Engineer: The target is an ABM domain-containing protein: MSVMVILRFRGGADFGGRLQPAVDVLAAKPGFEGADVVQNLDEPDLWALVMRWKDVGSYRRALGGYESKVVVVPLLSEAVDEASAYDFPERVGENIPRAGG

The starting nanobody, numbered sequentially like the target, is: DVQLVESGGGLVQPGGSLRLSCAASGFTFDVLLIGWFRQAPGKEREFIGAIIDGDDIIYYEVSEKGRFTISRDNSKNTLYLQMNSLRPEDTAVYYCAALVLDKRTALTKYWGQGTLVTVSS

The predicted pose of the binder on its target:
Amino acid sequence: MSVMVILRFRGGADFGGRLQPAVDVLAAKPGFEGADVVQNLDEPDLWALVMRWKDVGSYRRALGGYESKVVVVPLLSEAVDEASAYDFPERVGENIPRAGG
Amino acid sequence: DVQLVESGGGLVQPGGSLRLSCAASGFTFDVLLIGWFRQAPGKEREFIGAIIDGDDIIYYEVSEKGRFTISRDNSKNTLYLQMNSLRPEDTAVYYCAALVLDKRTALTKYWGQGTLVTVSS
Repeated sequence: MSVMVILRFRGGADFGGRLQPAVDVLAAKPGFEGADVVQNLDEPDLWALVMRWKDVGSYRRALGGYESKVVVVPLLSEAVDEASAYDFPERVGENIPRAGG
Repeated sequence: DVQLVESGGGLVQPGGSLRLSCAASGFTFDVLLIGWFRQAPGKEREFIGAIIDGDDIIYYEVSEKGRFTISRDNSKNTLYLQMNSLRPEDTAVYYCAALVLDKRTALTKYWGQGTLVTVSS
């Protein structure tokens, strides 16, 4: 089951085009399941890169290659400061001991 | 705990030079990038450039990259920004930041407090 990575960016009208090379690099990596570059309906200078990955490990490994470090990592540094990795609630809690279940 | 402490800001005349320092410590996870940002009054914070993957790759975003040079000394704990041929439009608060691959959030950005650079006669 996939995890979702949601990164938000402040940028002008052509900012989505700046994200495309990073999406292209990431799309070639193991565990990539898809991406959407979208724009906020009320704040046109607010963009989001919404990605799906097989698991967090796949996403983390995708950031480690040379091409990612040159093309992707600099763009990620411009993202809004916030947590970006999401999963369904039942899987987020899997590392916490549970009674039965 | 992660700490980034900038120093070296001050008042400088147009055409002058200034070297900013960022002392970094407390990282327990992989640092993907450590670099410099600036924020001029009334403007959005602007990425200047960074060292990626240790000392192997230096990336610059600001178009005036010929005037600014990013380096790291033999210790991995200090990042520098050498600024030459300074202009009044370089007046800003300069921030050191690190992008870290954190197991809790996957990506976390840490900021220093900033150091003010004023370029004025």

Analyst: All structures and binding effects here are computed predictions, not laboratory measurements.

Engineer: The first step is L33→F/L99→I. Binder L33 rests on target V73 and S77, and L99 on target L76 and S77. Is binding tightened or loosened?

Analyst: Greatly loosened, by the look of the prediction. No reliable pose emerges. A larger ring or a shifted branch point may fit this helix poorly, but the effects can't be separated.

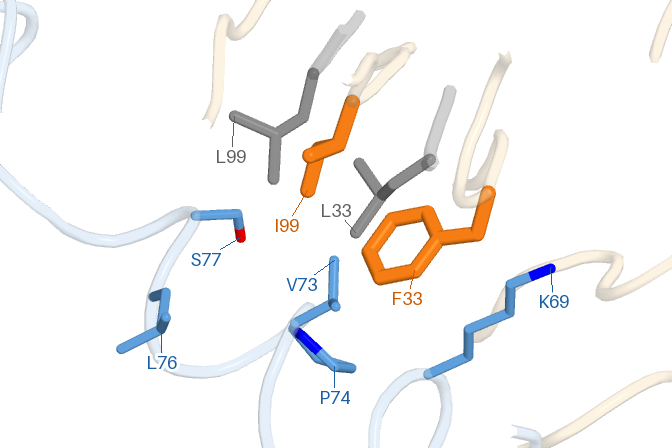
L33→F/L99→I near target V73, L76 and S77, with old side chains gray, new ones orange and target residues blue. These views use one predicted model apiece and draw its polar contacts as dashes; only those that persist from model to model count as bonds in the text.

Engineer: Next is L33→I/Y59→F. Besides L33's helix contacts, this involves binder Y59, which lies against target P74. Is the variant predicted to bind more strongly?

Analyst: No, it appears to bind far more weakly, and its placement is uncertain. Both substitutions are conservative, suggesting that leucine's shape, tyrosine's hydroxyl or both matter.

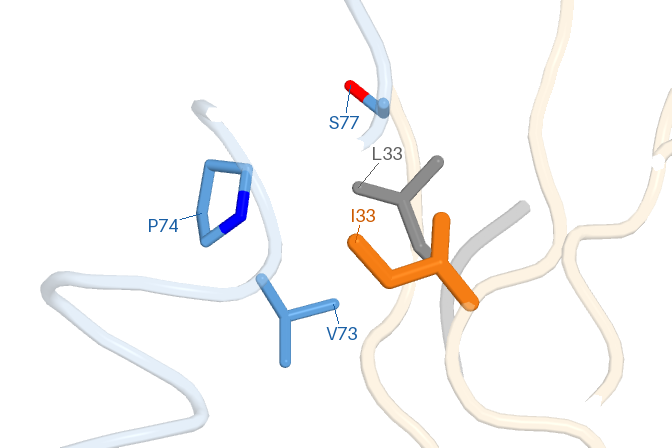
L33→I beside target V73, P74 and S77.

Engineer: In CDR2, I52 sits against target K69 and P74, while D53 grazes K69. Is I52→D/D53→Y beneficial, detrimental or neutral?

Analyst: Strongly detrimental in the model, with no dependable pose. Aspartate could in principle pair with lysine, but burying its charge against proline is probably costly.

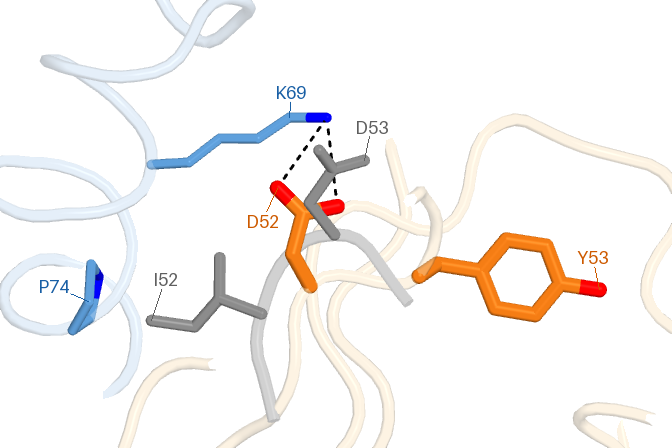
I52→D/D53→Y beside target K69 and P74.

Engineer: D53→G/L101→H changes that same aspartate and a CDR3 leucine lying on target R60. Does it give the target a stronger partner than the parent sequence?

Analyst: No, a predicted equivalent, so the parent stays. H101 still lies on target R60, and G53 makes no lasting contact. Binder I52 gains target V73 while L107 loses target L76, perhaps an even trade.

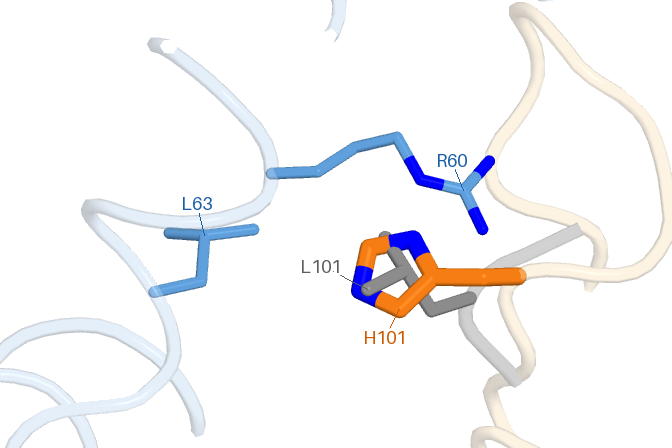
L101→H near target R60 and L63.

Engineer: Y59→F/K109→Y alters the tyrosine on target P74 and a CDR3 lysine that salt-bridges target D81 and hydrogen-bonds the backbone of S77 and A79. Harmful or helpful?

Analyst: Very harmful, the prediction suggests, and no convincing complex forms. Tyrosine cannot replace lysine's charge, though Y59→F has now appeared in two failures and may contribute.

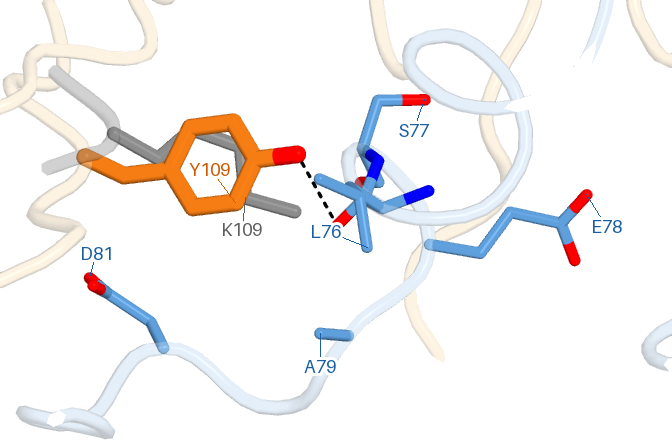
K109→Y near target S77, A79 and D81.

Engineer: L33→F/D53→S replaces the leucine on target V73 and S77 and the aspartate near target K69. Is binding tightened or loosened?

Analyst: Sharply loosened in the model, again without a settled pose. Since losing D53 is tolerated in an earlier pair, crowding by phenylalanine is the likelier cause.

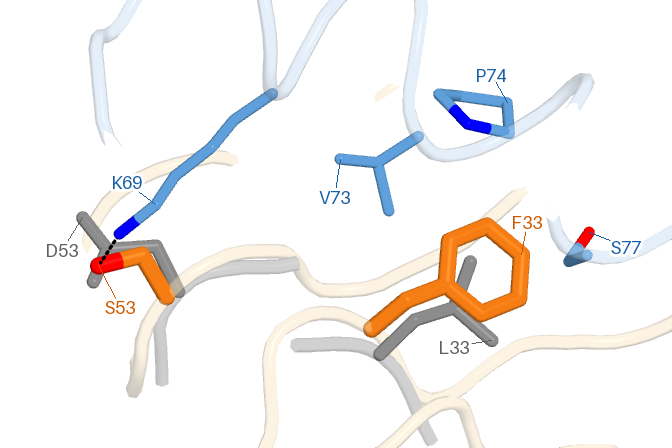
L33→F/D53→S near target K69, V73 and S77.

Engineer: In CDR3, L101 touches target R60, and L107 covers target L63 and L76. Is L101→F/L107→D predicted to bind more strongly?

Analyst: No, it appears to bind more weakly. F101 touches target R60 and L63, but D107 leaves both leucines for a hydrogen bond to target S84, and binder L99 loses target S77. That bond probably doesn't repay the lost hydrophobic packing.

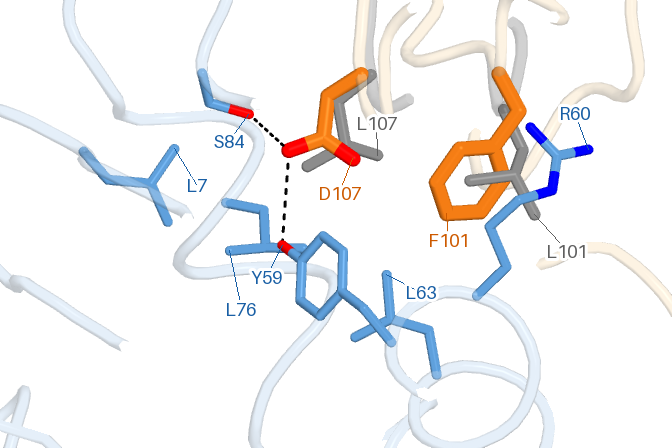
L101→F/L107→D among target R60, L63, L76 and S84.

Engineer: Binder D102 has a backbone hydrogen bond to target R60, and A106 touches target Y59. Choose a label for D102→N/A106→N: beneficial, detrimental or neutral.

Analyst: Beneficial, as modelled, and this becomes the parent sequence. N102 keeps its bond, while N106 meets target A83 and hydrogen-bonds the backbone of S84 and A85. Binder T105 now covers target Y59, and L101 reaches target L63. Anchoring to that loop plausibly helps, though neither substitution appears alone.

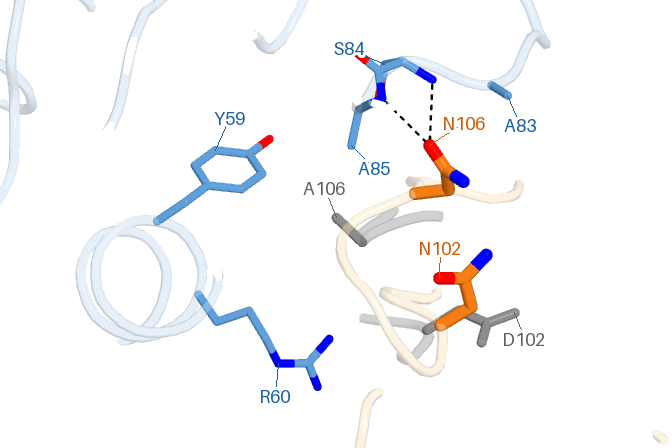
D102→N/A106→N near target R60, A83, S84 and A85.

Engineer: Binder F29 has no stable target contact, and L101 now spans target R60 and L63. Does F29→D/L101→I make a stronger partner?

Analyst: No, an equivalent one by prediction, so it isn't kept. D29 stays out of the interface, and I101 retains target R60 but not L63, apparently at little cost.

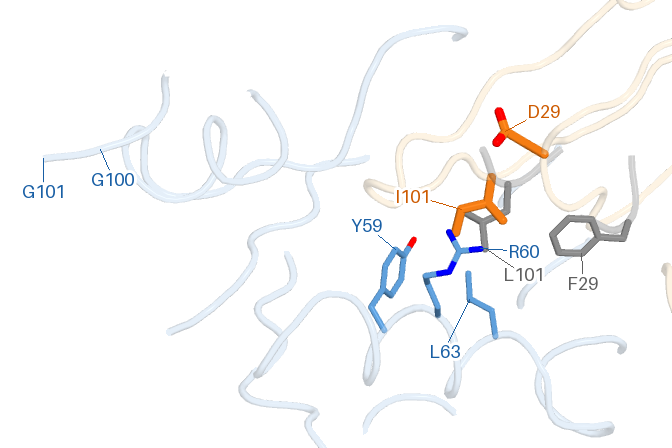
F29→D/L101→I with target Y59, R60 and L63.

Engineer: In this parent, D53 salt-bridges target K69, and T105 lies against target V56, Y59 and R60. Is D53→G/T105→G harmful or helpful?

Analyst: Helpful, according to the model, and both carry forward. G53 has no lasting contact and G105 only skims the target. Binder I52 gains target V73 and N106 settles against target A85, while framework F37 and F47 lose their contacts. This doesn't readily explain the gain; glycine may let the loops relax.

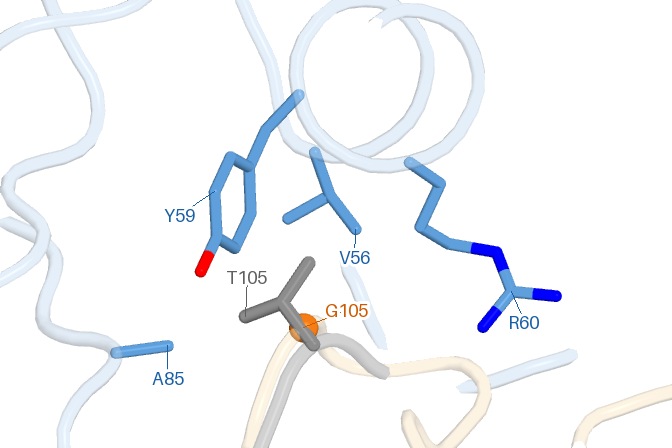
T105→G near target V56, Y59, R60 and A85.

Engineer: G105→Y/N106→M replaces that skimming glycine and the asparagine bonded to target S84 and A85. Is binding tightened or loosened?

Analyst: Much loosened, computationally. Y105 reaches target V56, but M106 only brushes target A83 and the backbone bonds vanish. Losing the amide, glycine's flexibility or both probably outweighs the framework contacts that return.

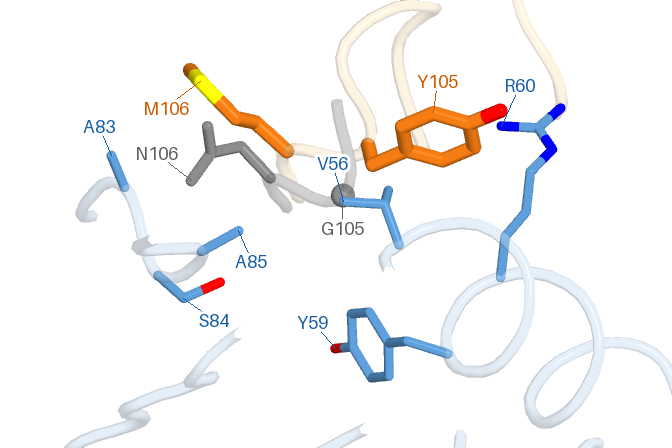
G105→Y/N106→M near target V56, A83, S84 and A85.

Engineer: Binder K103 grazes target V56 and R60, while K109 hydrogen-bonds target S77, A79 and D81. Is K103→Y/K109→W predicted to bind more strongly?

Analyst: No, it appears comparable, and the parent stands. Y103 remains peripheral. W109 loses the hydrogen bonds but lies across target S77 and D81, so its broad ring may compensate.

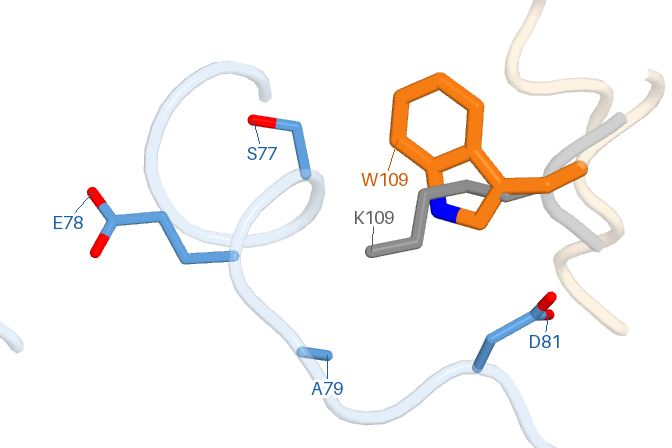
K109→W beside target S77, A79 and D81.

Engineer: Binder L32 lightly touches target L63 and V73, and binder V100 has no persistent contact. Which label fits L32→R/V100→T: beneficial, detrimental or neutral?

Analyst: Beneficial in the prediction, giving a new parent. R32 hydrogen-bonds the backbone of target L63, despite sitting near the positive target R60. Binder F37 and F47 regain the helix, and T100 stays off the target. The new bond may outweigh the repulsion, though T100 could act indirectly.

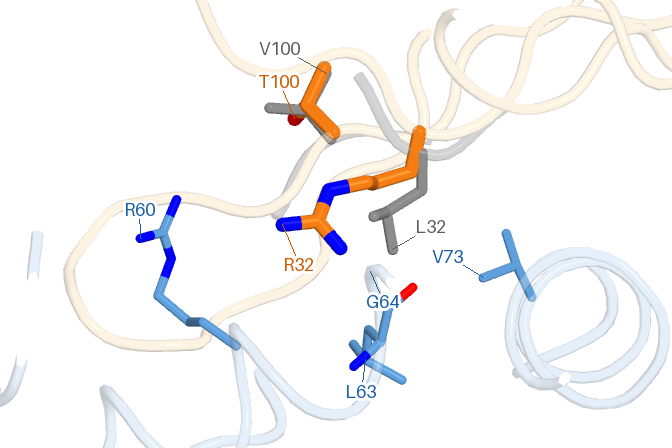
L32→R/V100→T with target R60, L63 and V73.

Engineer: Binder Y59 still rests on target P74, and L99 on target L76 and S77. Does Y59→L/L99→T give a stronger partner than the parent sequence?

Analyst: No, a far weaker one, as computed. L59 loses target P74. T99 touches target V73 and hydrogen-bonds S77 but gives up L76, and some framework contacts slip. Smaller side chains probably cover this helix too sparsely.

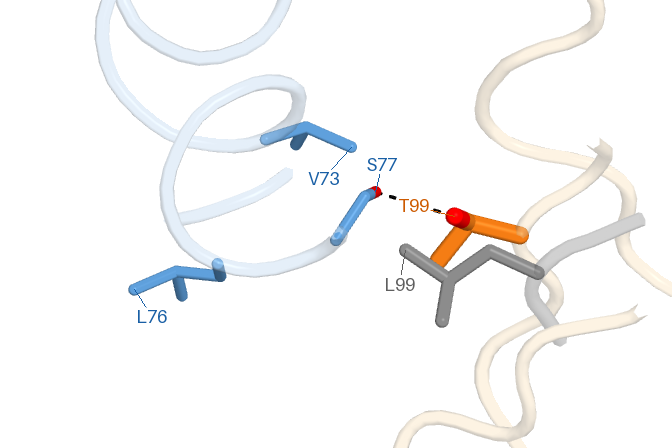
L99→T beside target V73, L76 and S77.

Engineer: Binder G53 sits clear of the target, while L101 contacts target R60 and L63. Is G53→I/L101→Y harmful or helpful?

Analyst: Very harmful, going by the model. I53 grazes target K69, and Y101 adds target Y59 and a bond to R60's backbone. However, binder F47, I52 and L99 lose target P74, V73 and L76 respectively. The added bulk may lever the binder off the helix.

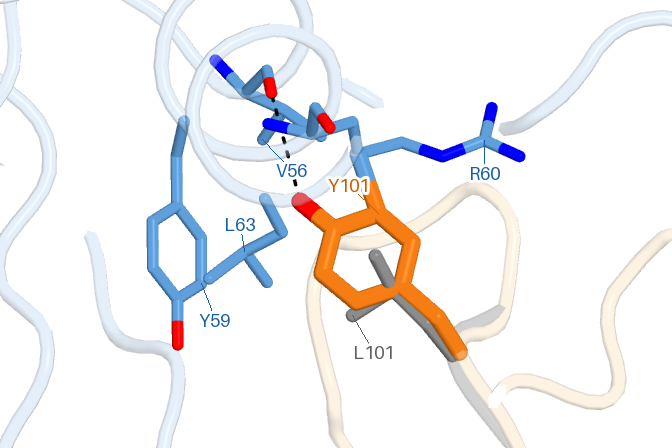
L101→Y among target Y59, R60 and L63.

Engineer: I52→T/L101→I changes that leucine again, plus the isoleucine on target K69, V73 and P74. Is binding tightened or loosened?

Analyst: Loosened, the prediction indicates. T52 hydrogen-bonds target K69's backbone but loses V73, and I101 trades target L63 for Y59 and a backbone bond to R60. Since L101→I is tolerated in another pair, reduced hydrophobic cover at 52 is the likelier cause.

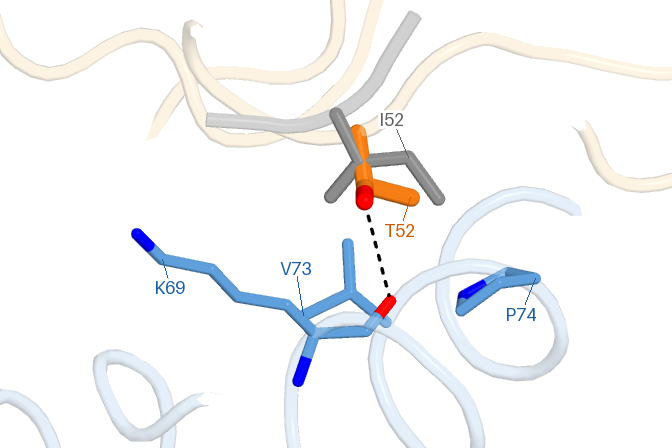
I52→T beside target K69, V73 and P74.

Engineer: Binder D30 salt-bridges target R60, which L101 touches along with target L63. Is D30→Y/L101→K predicted to bind more strongly?

Analyst: No, it appears to bind far more weakly, with no trustworthy pose. Removing a negative charge and adding a positive one beside target R60 probably turns attraction into repulsion.

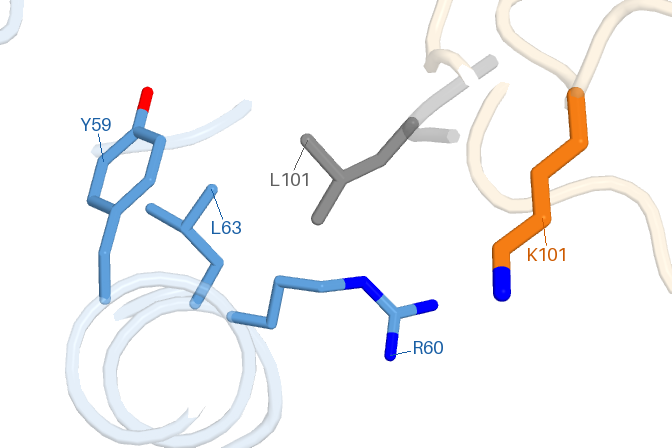
L101→K overlaid on the parent's pose, near target Y59, R60 and L63.

Engineer: Which design is best overall?

Analyst: The one carrying L32→R/D53→G/V100→T/D102→N/T105→G/A106→N. It is predicted to bind far better than the start, with a confidently modelled interface: DVQLVESGGGLVQPGGSLRLSCAASGFTFDVRLIGWFRQAPGKEREFIGAIIGGDDIIYYEVSEKGRFTISRDNSKNTLYLQMNSLRPEDTAVYYCAALTLNKRGNLTKYWGQGTLVTVSS

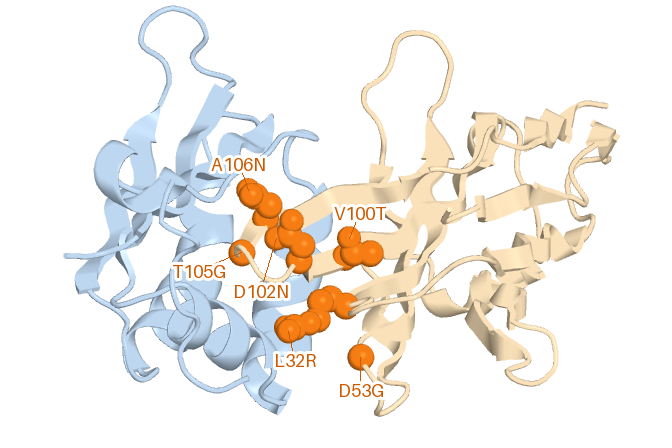
The final complex, with the target pale blue, the binder pale orange and side chains that differ from the start as orange spheres.

Engineer: What does this target want from a binder?

Analyst: The predictions favor close hydrophobic cover of target V73 through S77, supplied by binder L33, I52, Y59, L99 and L107, with framework F37 and F47 alongside. Around that core they favor polar side chains that reach target backbone: N106 to S84 and A85, R32 to L63, and K109 to S77 and A79. K109 also pairs with target D81, though tryptophan seems tolerated there. Binder D30 and D55 offer acids to target R60 and K69, and glycine suits binder positions 53 and 105.

The predictions disfavor variants that reshape binder L33, make 52, 99 or 107 polar, add bulk at the two glycines, or swap the acid by target R60 for a nearby lysine. Because the substitutions come in pairs, each single-position preference remains an inference.